# Shaping a Minibinder for Imm1

A phenylalanine on a helix of Imm1, an immunity protein from *Amycolatopsis*, offers its ring to a 71-residue minibinder. The surrounding site mixes other aromatic side chains with polar and charged groups.

Target sequence: MSEPSTRGLDWWRGDRARWVELCFTASPDESAADLHAAARAAVLRELFEDSTDEDADFLVYLLAQETLMHQSGWSFSDSMGMAALLVAERKRLADVFALWNAKNANFDTMFGLDSELLFAPGVEETIVFVEASDDPARDGIMRYVSGTSLPTDTEVSARMAGLRHYHTA

Starting binder: MKKYTLEEYLRLYVRGELSPEENQALAQLAMFSEKEEIKKVVEKVLREVSDDEIVKEGKKKLFKLYKKVFG

Backbone model:
Amino acid sequence: MSEPSTRGLDWWRGDRARWVELCFTASPDESAADLHAAARAAVLRELFEDSTDEDADFLVYLLAQETLMHQSGWSFSDSMGMAALLVAERKRLADVFALWNAKNANFDTMFGLDSELLFAPGVEETIVFVEASDDPARDGIMRYVSGTSLPTDTEVSARMAGLRHYHTA
Amino acid sequence: MKKYTLEEYLRLYVRGELSPEENQALAQLAMFSEKEEIKKVVEKVLREVSDDEIVKEGKKKLFKLYKKVFG
């Protein structure tokens, strides 16, 4: 065997131009939803074991590709759930918009993606941040939080730990 | 624009008959519906829709989501 094409995390971290190899790409004959779904899932599993805050932009990129895949489909995959958890674990306030877009990709993701992930940096902190934003999702998020019971920060942390356990199995 | 009830959307969902626009409408309706109402309607659809080839994958997906959300 020639050198295995070992595309470990250092390869993806070394050049952002390489990320396009993981982009959502619809199947020409519609026999599969996305030509790169399996490759992206494999990279997400590596990141699940070995990500840092330096991966935050890469994780948001991967979540965005999962979102595009799910907008054209009828599912909520474990890969999207994993990407969302990894993004949420970075606790960046601005990533709330990427998480919201993922949750709203289709009915399955709207219902199945845990809303606790939106609030990973802090429930009150996230609401204040979103209210002050001019992102297109601002009004949708604010309507959502006004009409629902919100978790406590303890409940958010517990749910994220439970999701990490779920994906470990 | 045609409007469906939550139950009607979910029956179309299990049959794989929702357009992308109708899927988004179902998502929006469910987002702002009472959690207990959604639970009851999902249970009703899962109970009442027969297990034929047209619906079996859709029912399986809906049951998996039901367990994840309400389990």

That ring, Phe107, initially meets binder residues Leu10, Tyr13, Leu26, Ala27 and Ala30. Every binder residue discussed here is numbered 70 or lower, and every target residue 71 or higher. All structures are predicted, and the binding outcomes are computed from them rather than measured. Each candidate is made from, and compared with, the best design so far, called the reference.

## 1. L26F

The L26F variant's predicted binding parallels that of the reference. Leucine and phenylalanine both rest against the target's Phe107 from helix 2, suggesting that either hydrophobic side chain suffices. Leu26 stays.

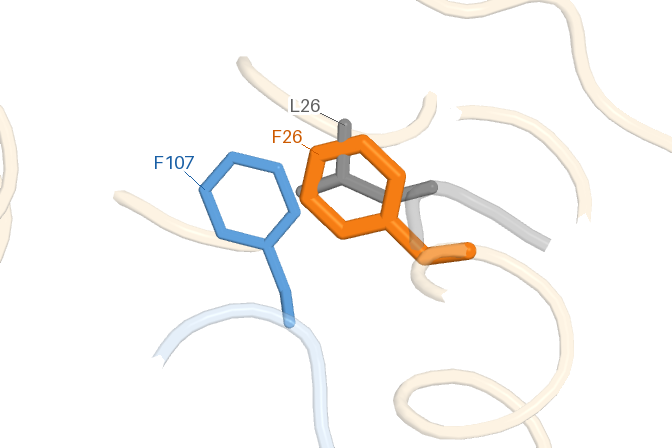
L26F beside Phe107, with the old side chain gray, the new one orange and the target blue. Only one of the repeated predictions is pictured each time, with dashes for its possible hydrogen bonds; the discussion ignores those that don't recur across predictions.

## 2. F32Y

Consider F32Y, which is predicted to help binding. This helix 2 ring still lies against the target's Arg143 and Tyr144, and now also hydrogen-bonds to the Gly140 backbone. The added hydroxyl probably anchors it without sacrificing packing. This candidate becomes the reference.

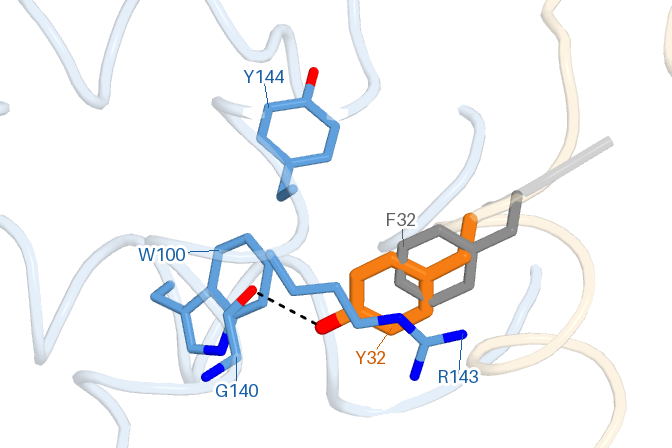
F32Y among target residues Trp100, Gly140, Arg143 and Tyr144.

## 3. N23L

Modeling suggests that, upon N23L, the binder loses much of its affinity. In helix 2, Asn23 hydrogen-bonds to the backbone of the target's Phe107, which a leucine side chain cannot do. Leucine contacts Trp74 instead, apparently a poor exchange. Asn23 is retained.

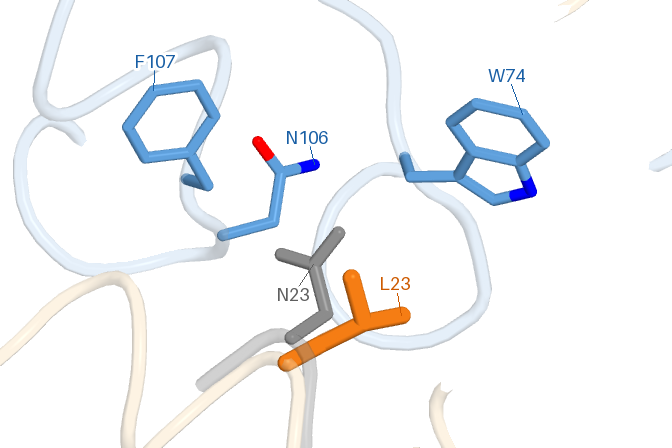
N23L near target residues Trp74, Asn106 and Phe107.

## 4. F70E

The F70E variant outperforms the reference in predicted binding and replaces it. In helix 4, Phe70 touches the target's Phe111, whereas glutamate finds no lasting partner. That local loss does not explain the improvement. A shifted pose may contribute, since binder Leu65 now reaches Phe107 and the Leu18 backbone hydrogen-bonds to Trp74.

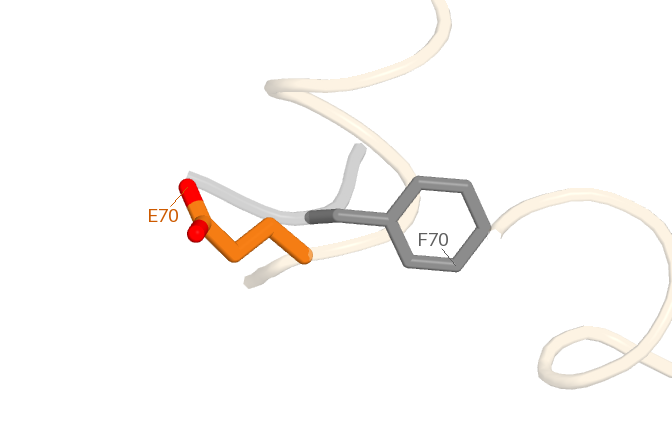
F70E, with the old binder superimposed on the new pose and no target residue close enough to show.

## 5. L26P

Next comes L26P, which is expected to hurt binding severely. Leu26 sits against the target's Phe107, but the proline candidate cannot be placed reliably, so its contacts are unknown. Proline lacks a backbone amide hydrogen and probably disrupts helix 2. The reference stands.

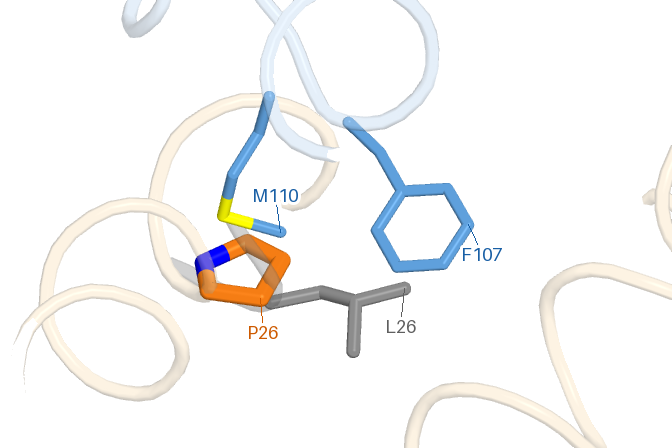
L26P with target residues Phe107 and Met110.

## 6. Y32E

Upon Y32E, modeled affinity falls sharply. Glutamate gives up tyrosine's hydrogen bond to the target's Gly140 and its packing against Gly140, Arg143 and Tyr144. Although opposite in charge to Arg143, it forms no stable contact. Tyr32 stays.

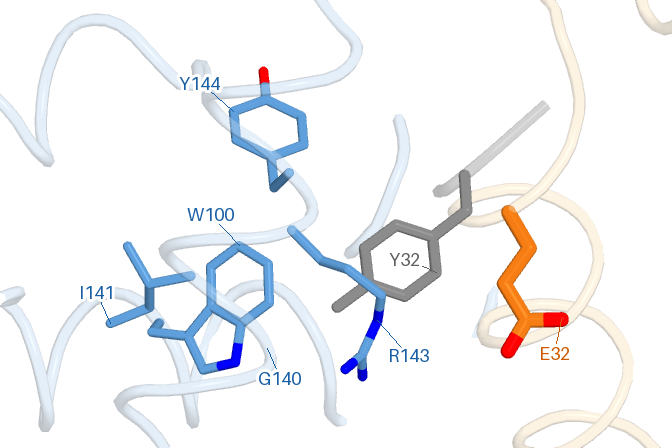
Y32E near target residues Gly140, Arg143 and Tyr144.

## 7. M31V

The M31V variant roughly matches the reference in computed binding. Valine, in helix 2, keeps methionine's contacts with the target's Trp100, Met110 and Tyr144 but loses Lys103. New packing by binder Ala30 and Tyr32 may compensate for the shorter side chain. Met31 is kept.

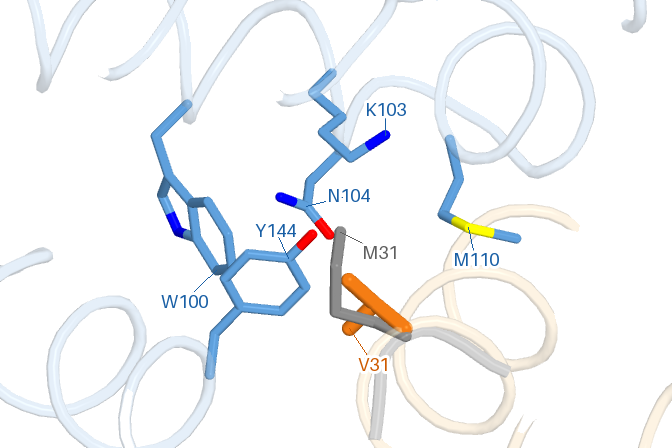
M31V among target residues Trp100, Lys103, Met110 and Tyr144.

## 8. Y32Q

Now take Y32Q, which is predicted to weaken binding greatly. Like glutamate, glutamine loses tyrosine's hold on the target's Gly140, Arg143 and Tyr144. Because glutamine is neutral, the missing phenol ring explains both results better than charge does. The reference is unchanged.

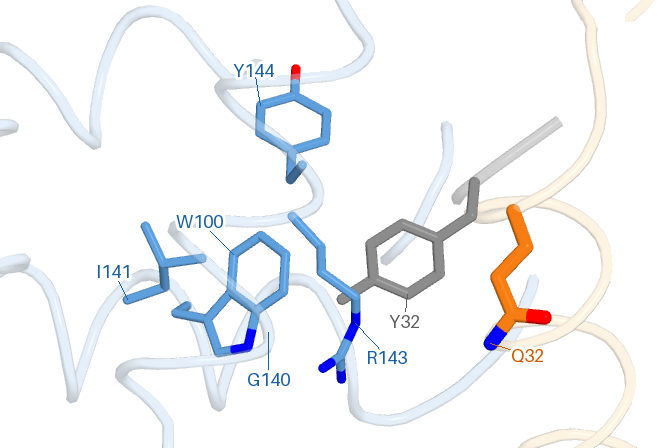
Y32Q near target residues Gly140, Arg143 and Tyr144.

## 9. P20G

Modeling suggests that the binder retains its affinity upon P20G. Proline, early in helix 2, leans on the target's Trp74, which glycine only grazes. New hydrogen bonding from binder Glu34 to target Ser149 may help offset the loss. Pro20 remains.

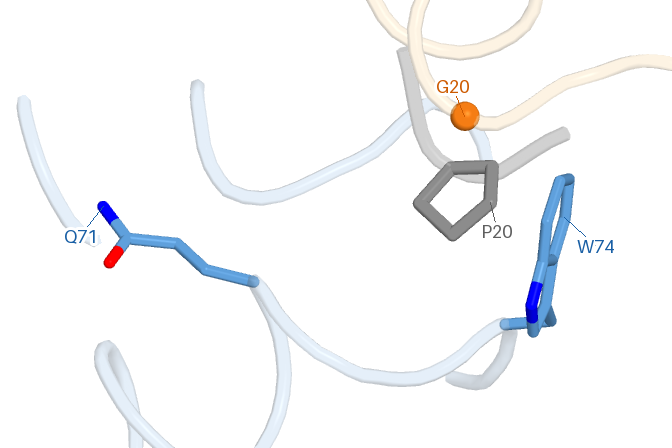
P20G beside target residues Gln71 and Trp74.

## 10. S33Y and K61R

The variant combining S33Y and K61R surpasses the reference in predicted binding, and both mutations carry forward. In the loop after helix 2, Tyr33 brushes the target's Thr148, where serine had no steady partner, and neighboring Glu34 gains contacts with Thr148 and Ser149.

In helix 4, Arg61 keeps lysine's hydrogen bond to the target's Trp74 backbone and trades the Asp108 salt bridge for packing against Trp74. Arginine's flat, charged end often suits aromatic rings, but neither mutation can be credited alone.

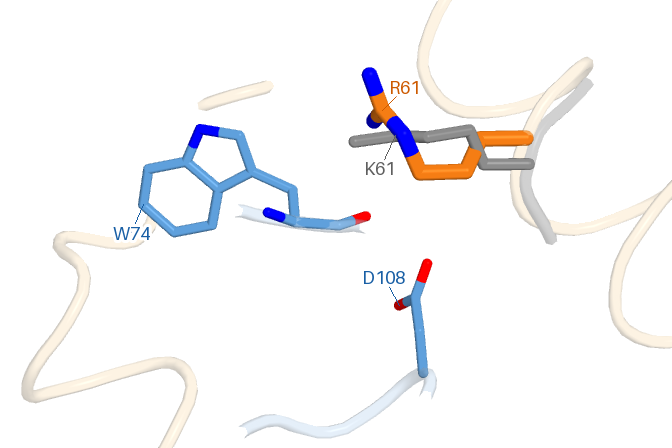
K61R near target residues Trp74 and Asp108, with the old binder superimposed on the new pose.

## 11. Y33V and L62M

Consider Y33V with L62M, a pair expected to hurt binding badly. Loop residue 33 loses its light touch on the target's Thr148, and helix 4 residue 62 its touch on Phe107. Binder Glu34 also loses its Thr148 packing and its bond to the Ser149 backbone. A disturbed loop is plausible, though the mutations' effects cannot be separated. Neither is kept.

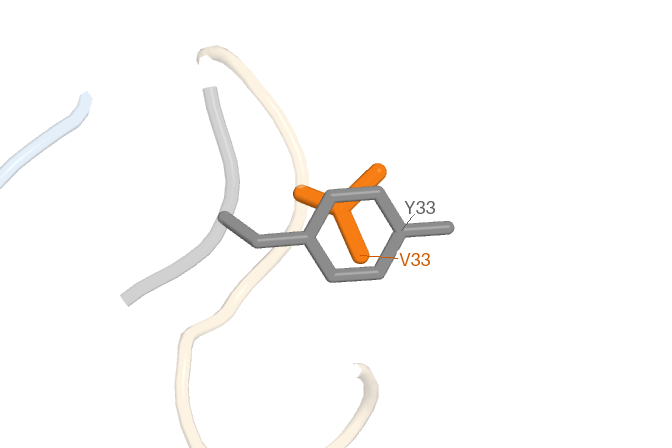
Y33V, with no target residue close enough to show.

## 12. P20S

Upon P20S, modeled affinity holds about steady. Serine exchanges proline's packing against the target's Trp74 for glancing contacts with Gln71, Ser72 and Trp74. Together with the glycine result, this suggests that the proline ring is dispensable. The reference stands.

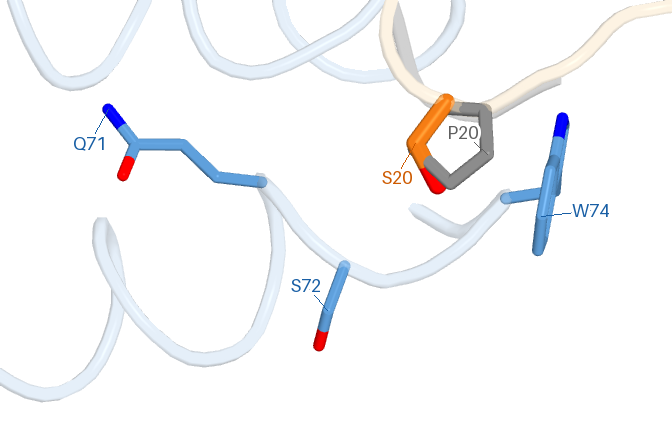
P20S beside target residues Gln71, Ser72 and Trp74.

## 13. I38F

The I38F variant underperforms the reference in predicted binding. From helix 3, isoleucine meets the target's Phe107, Met110 and Phe111. Phenylalanine keeps the aromatic partners but loses Met110, as does binder Ala30, so the larger ring may push these surfaces apart. Ile38 stays.

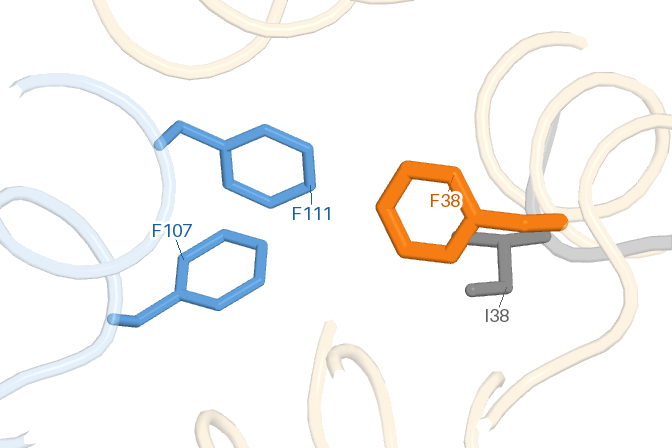
I38F against target residues Phe107 and Phe111, with the old binder superimposed on the new pose.

## 14. N23P and K35A

Turn to N23P with K35A, which together are predicted to damage binding heavily. Pro23 still touches the target's Trp74 and bonds to Phe107 through its backbone, but it lacks asparagine's side-chain amide and may strain helix 2. In helix 3, Ala35 forfeits lysine's salt bridge to the target's Asp114. Either change could be responsible, and both are dropped.

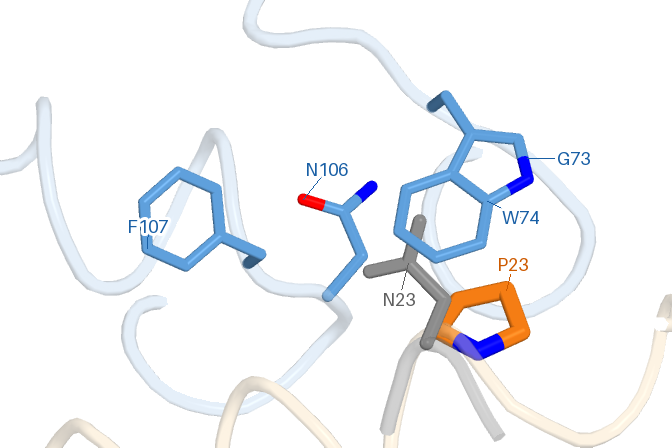
N23P near target residues Trp74, Asn106 and Phe107.

## 15. L26K

Modeling suggests a large loss of affinity upon L26K. Lysine still contacts the target's Phe107, but binder Asn23 loses its hydrogen bond to that residue's backbone. Since phenylalanine is tolerated here, the likely problem is a charge in hydrophobic surroundings. Leu26 is retained.

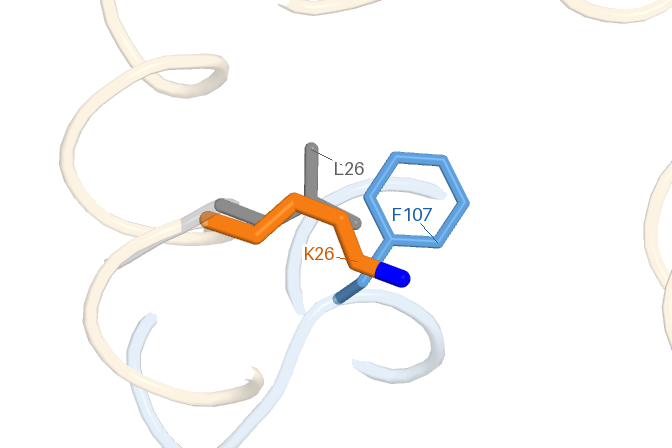
L26K beside target residue Phe107.

## 16. A27F

The A27F variant falls far below the reference in computed binding. Alanine in helix 2 fits against the target's Asn106 and Met110, while phenylalanine reaches Asn104, Phe107 and Met110. Its bulk seems to displace neighbors: binder Met31 loses Lys103 and Tyr144, and Tyr32 loses its Gly140 bond. Ala27 stays.

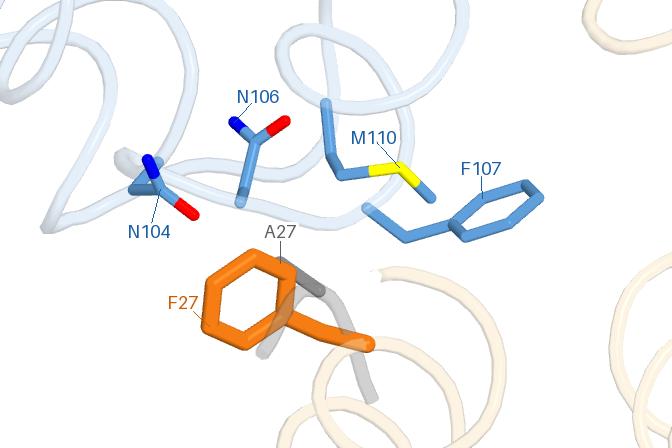
A27F among target residues Asn104, Asn106, Phe107 and Met110.

## 17. M31R

Now take M31R, which is expected to hurt binding. Of methionine's partners, arginine keeps only the target's Trp100, and it brings positive charge close to Arg143. Repulsion may explain why binder Tyr32 also loses its Gly140 bond and Tyr144 contact. Met31 remains.

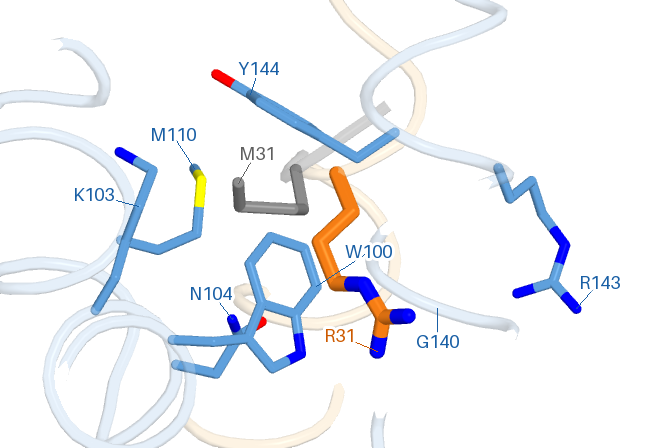
M31R among target residues Trp100, Met110, Arg143 and Tyr144.

## 18. Q28A and V42L

Upon Q28A and V42L, the binder roughly retains its modeled affinity. Position 28 in helix 2 only skims the target's Asn104 with either side chain. In helix 3, Leu42 exchanges valine's Phe111 packing for a faint Phe107 contact. Gains elsewhere, including a hydrogen bond from binder Lys35 to the Phe111 backbone, may balance the losses. Neither mutation is adopted.

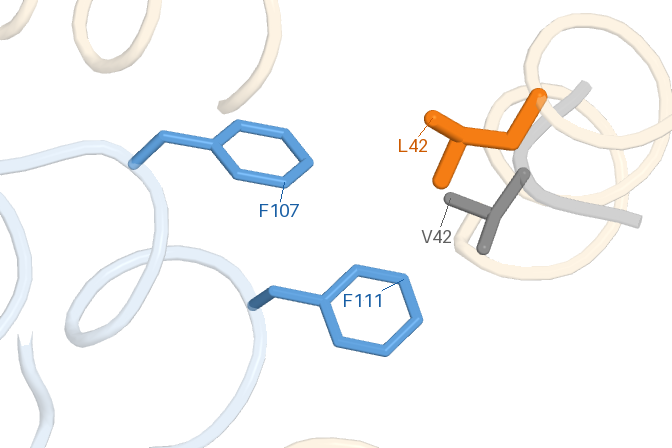
V42L near target residues Phe107 and Phe111.

## 19. Y32L

The Y32L variant trails the reference in predicted binding. Leucine scarcely reaches the target's Arg143 and loses both the Tyr144 packing and the Gly140 bond. Hydrophobicity alone apparently cannot replace tyrosine's shape and hydroxyl, so Tyr32 stays.

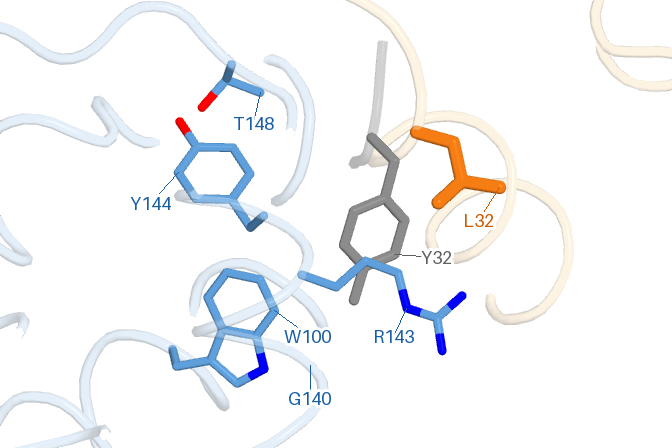
Y32L near target residues Gly140, Arg143 and Tyr144.

## The resulting design

The best design is candidate 10, carrying F32Y, S33Y, K61R and F70E. Its predicted binding is far better than the starting binder's, and its interface is modeled with confidence.

Final binder: MKKYTLEEYLRLYVRGELSPEENQALAQLAMYYEKEEIKKVVEKVLREVSDDEIVKEGKKRLFKLYKKVEG

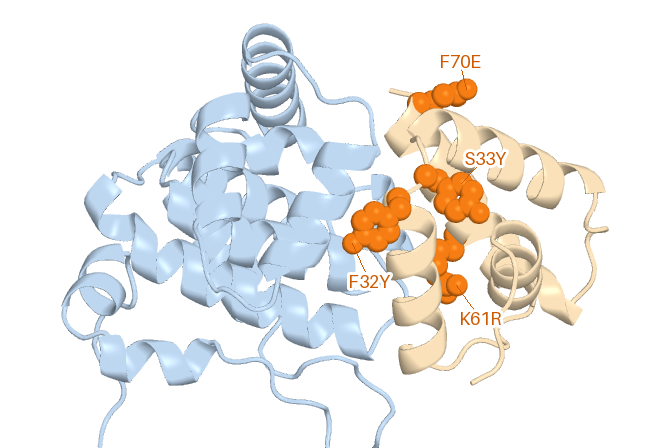
The final complex, with Imm1 pale blue, the binder pale orange and the mutated side chains as orange spheres.

## What Imm1 wants from a binder

The predictions favor a hydrophobic cover over the target's Phe107, Met110 and Phe111, supplied by binder residues including Leu10, Leu26, Ala30, Ile38 and Leu65. Position 26 accepts leucine or phenylalanine, while 27 prefers alanine and 38 isoleucine over an aromatic ring. Position 31 suits nonpolar methionine or valine against the target's Trp100.

They also favor hydrogen bonds to the target backbone, from Asn23 to Phe107 and from Tyr32 to Gly140, with the tyrosine ring resting on Arg143 and Tyr144. Glu70 is favored for unclear reasons, and Tyr33 and Arg61 are supported only as a pair. Position 20 tolerates small residues.

The changes to avoid are proline within helix 2 at 26 (and possibly 23), leucine at 23, positive charge at 26 or 31, added bulk at 27 or 38, and loss of the aromatic ring at 32.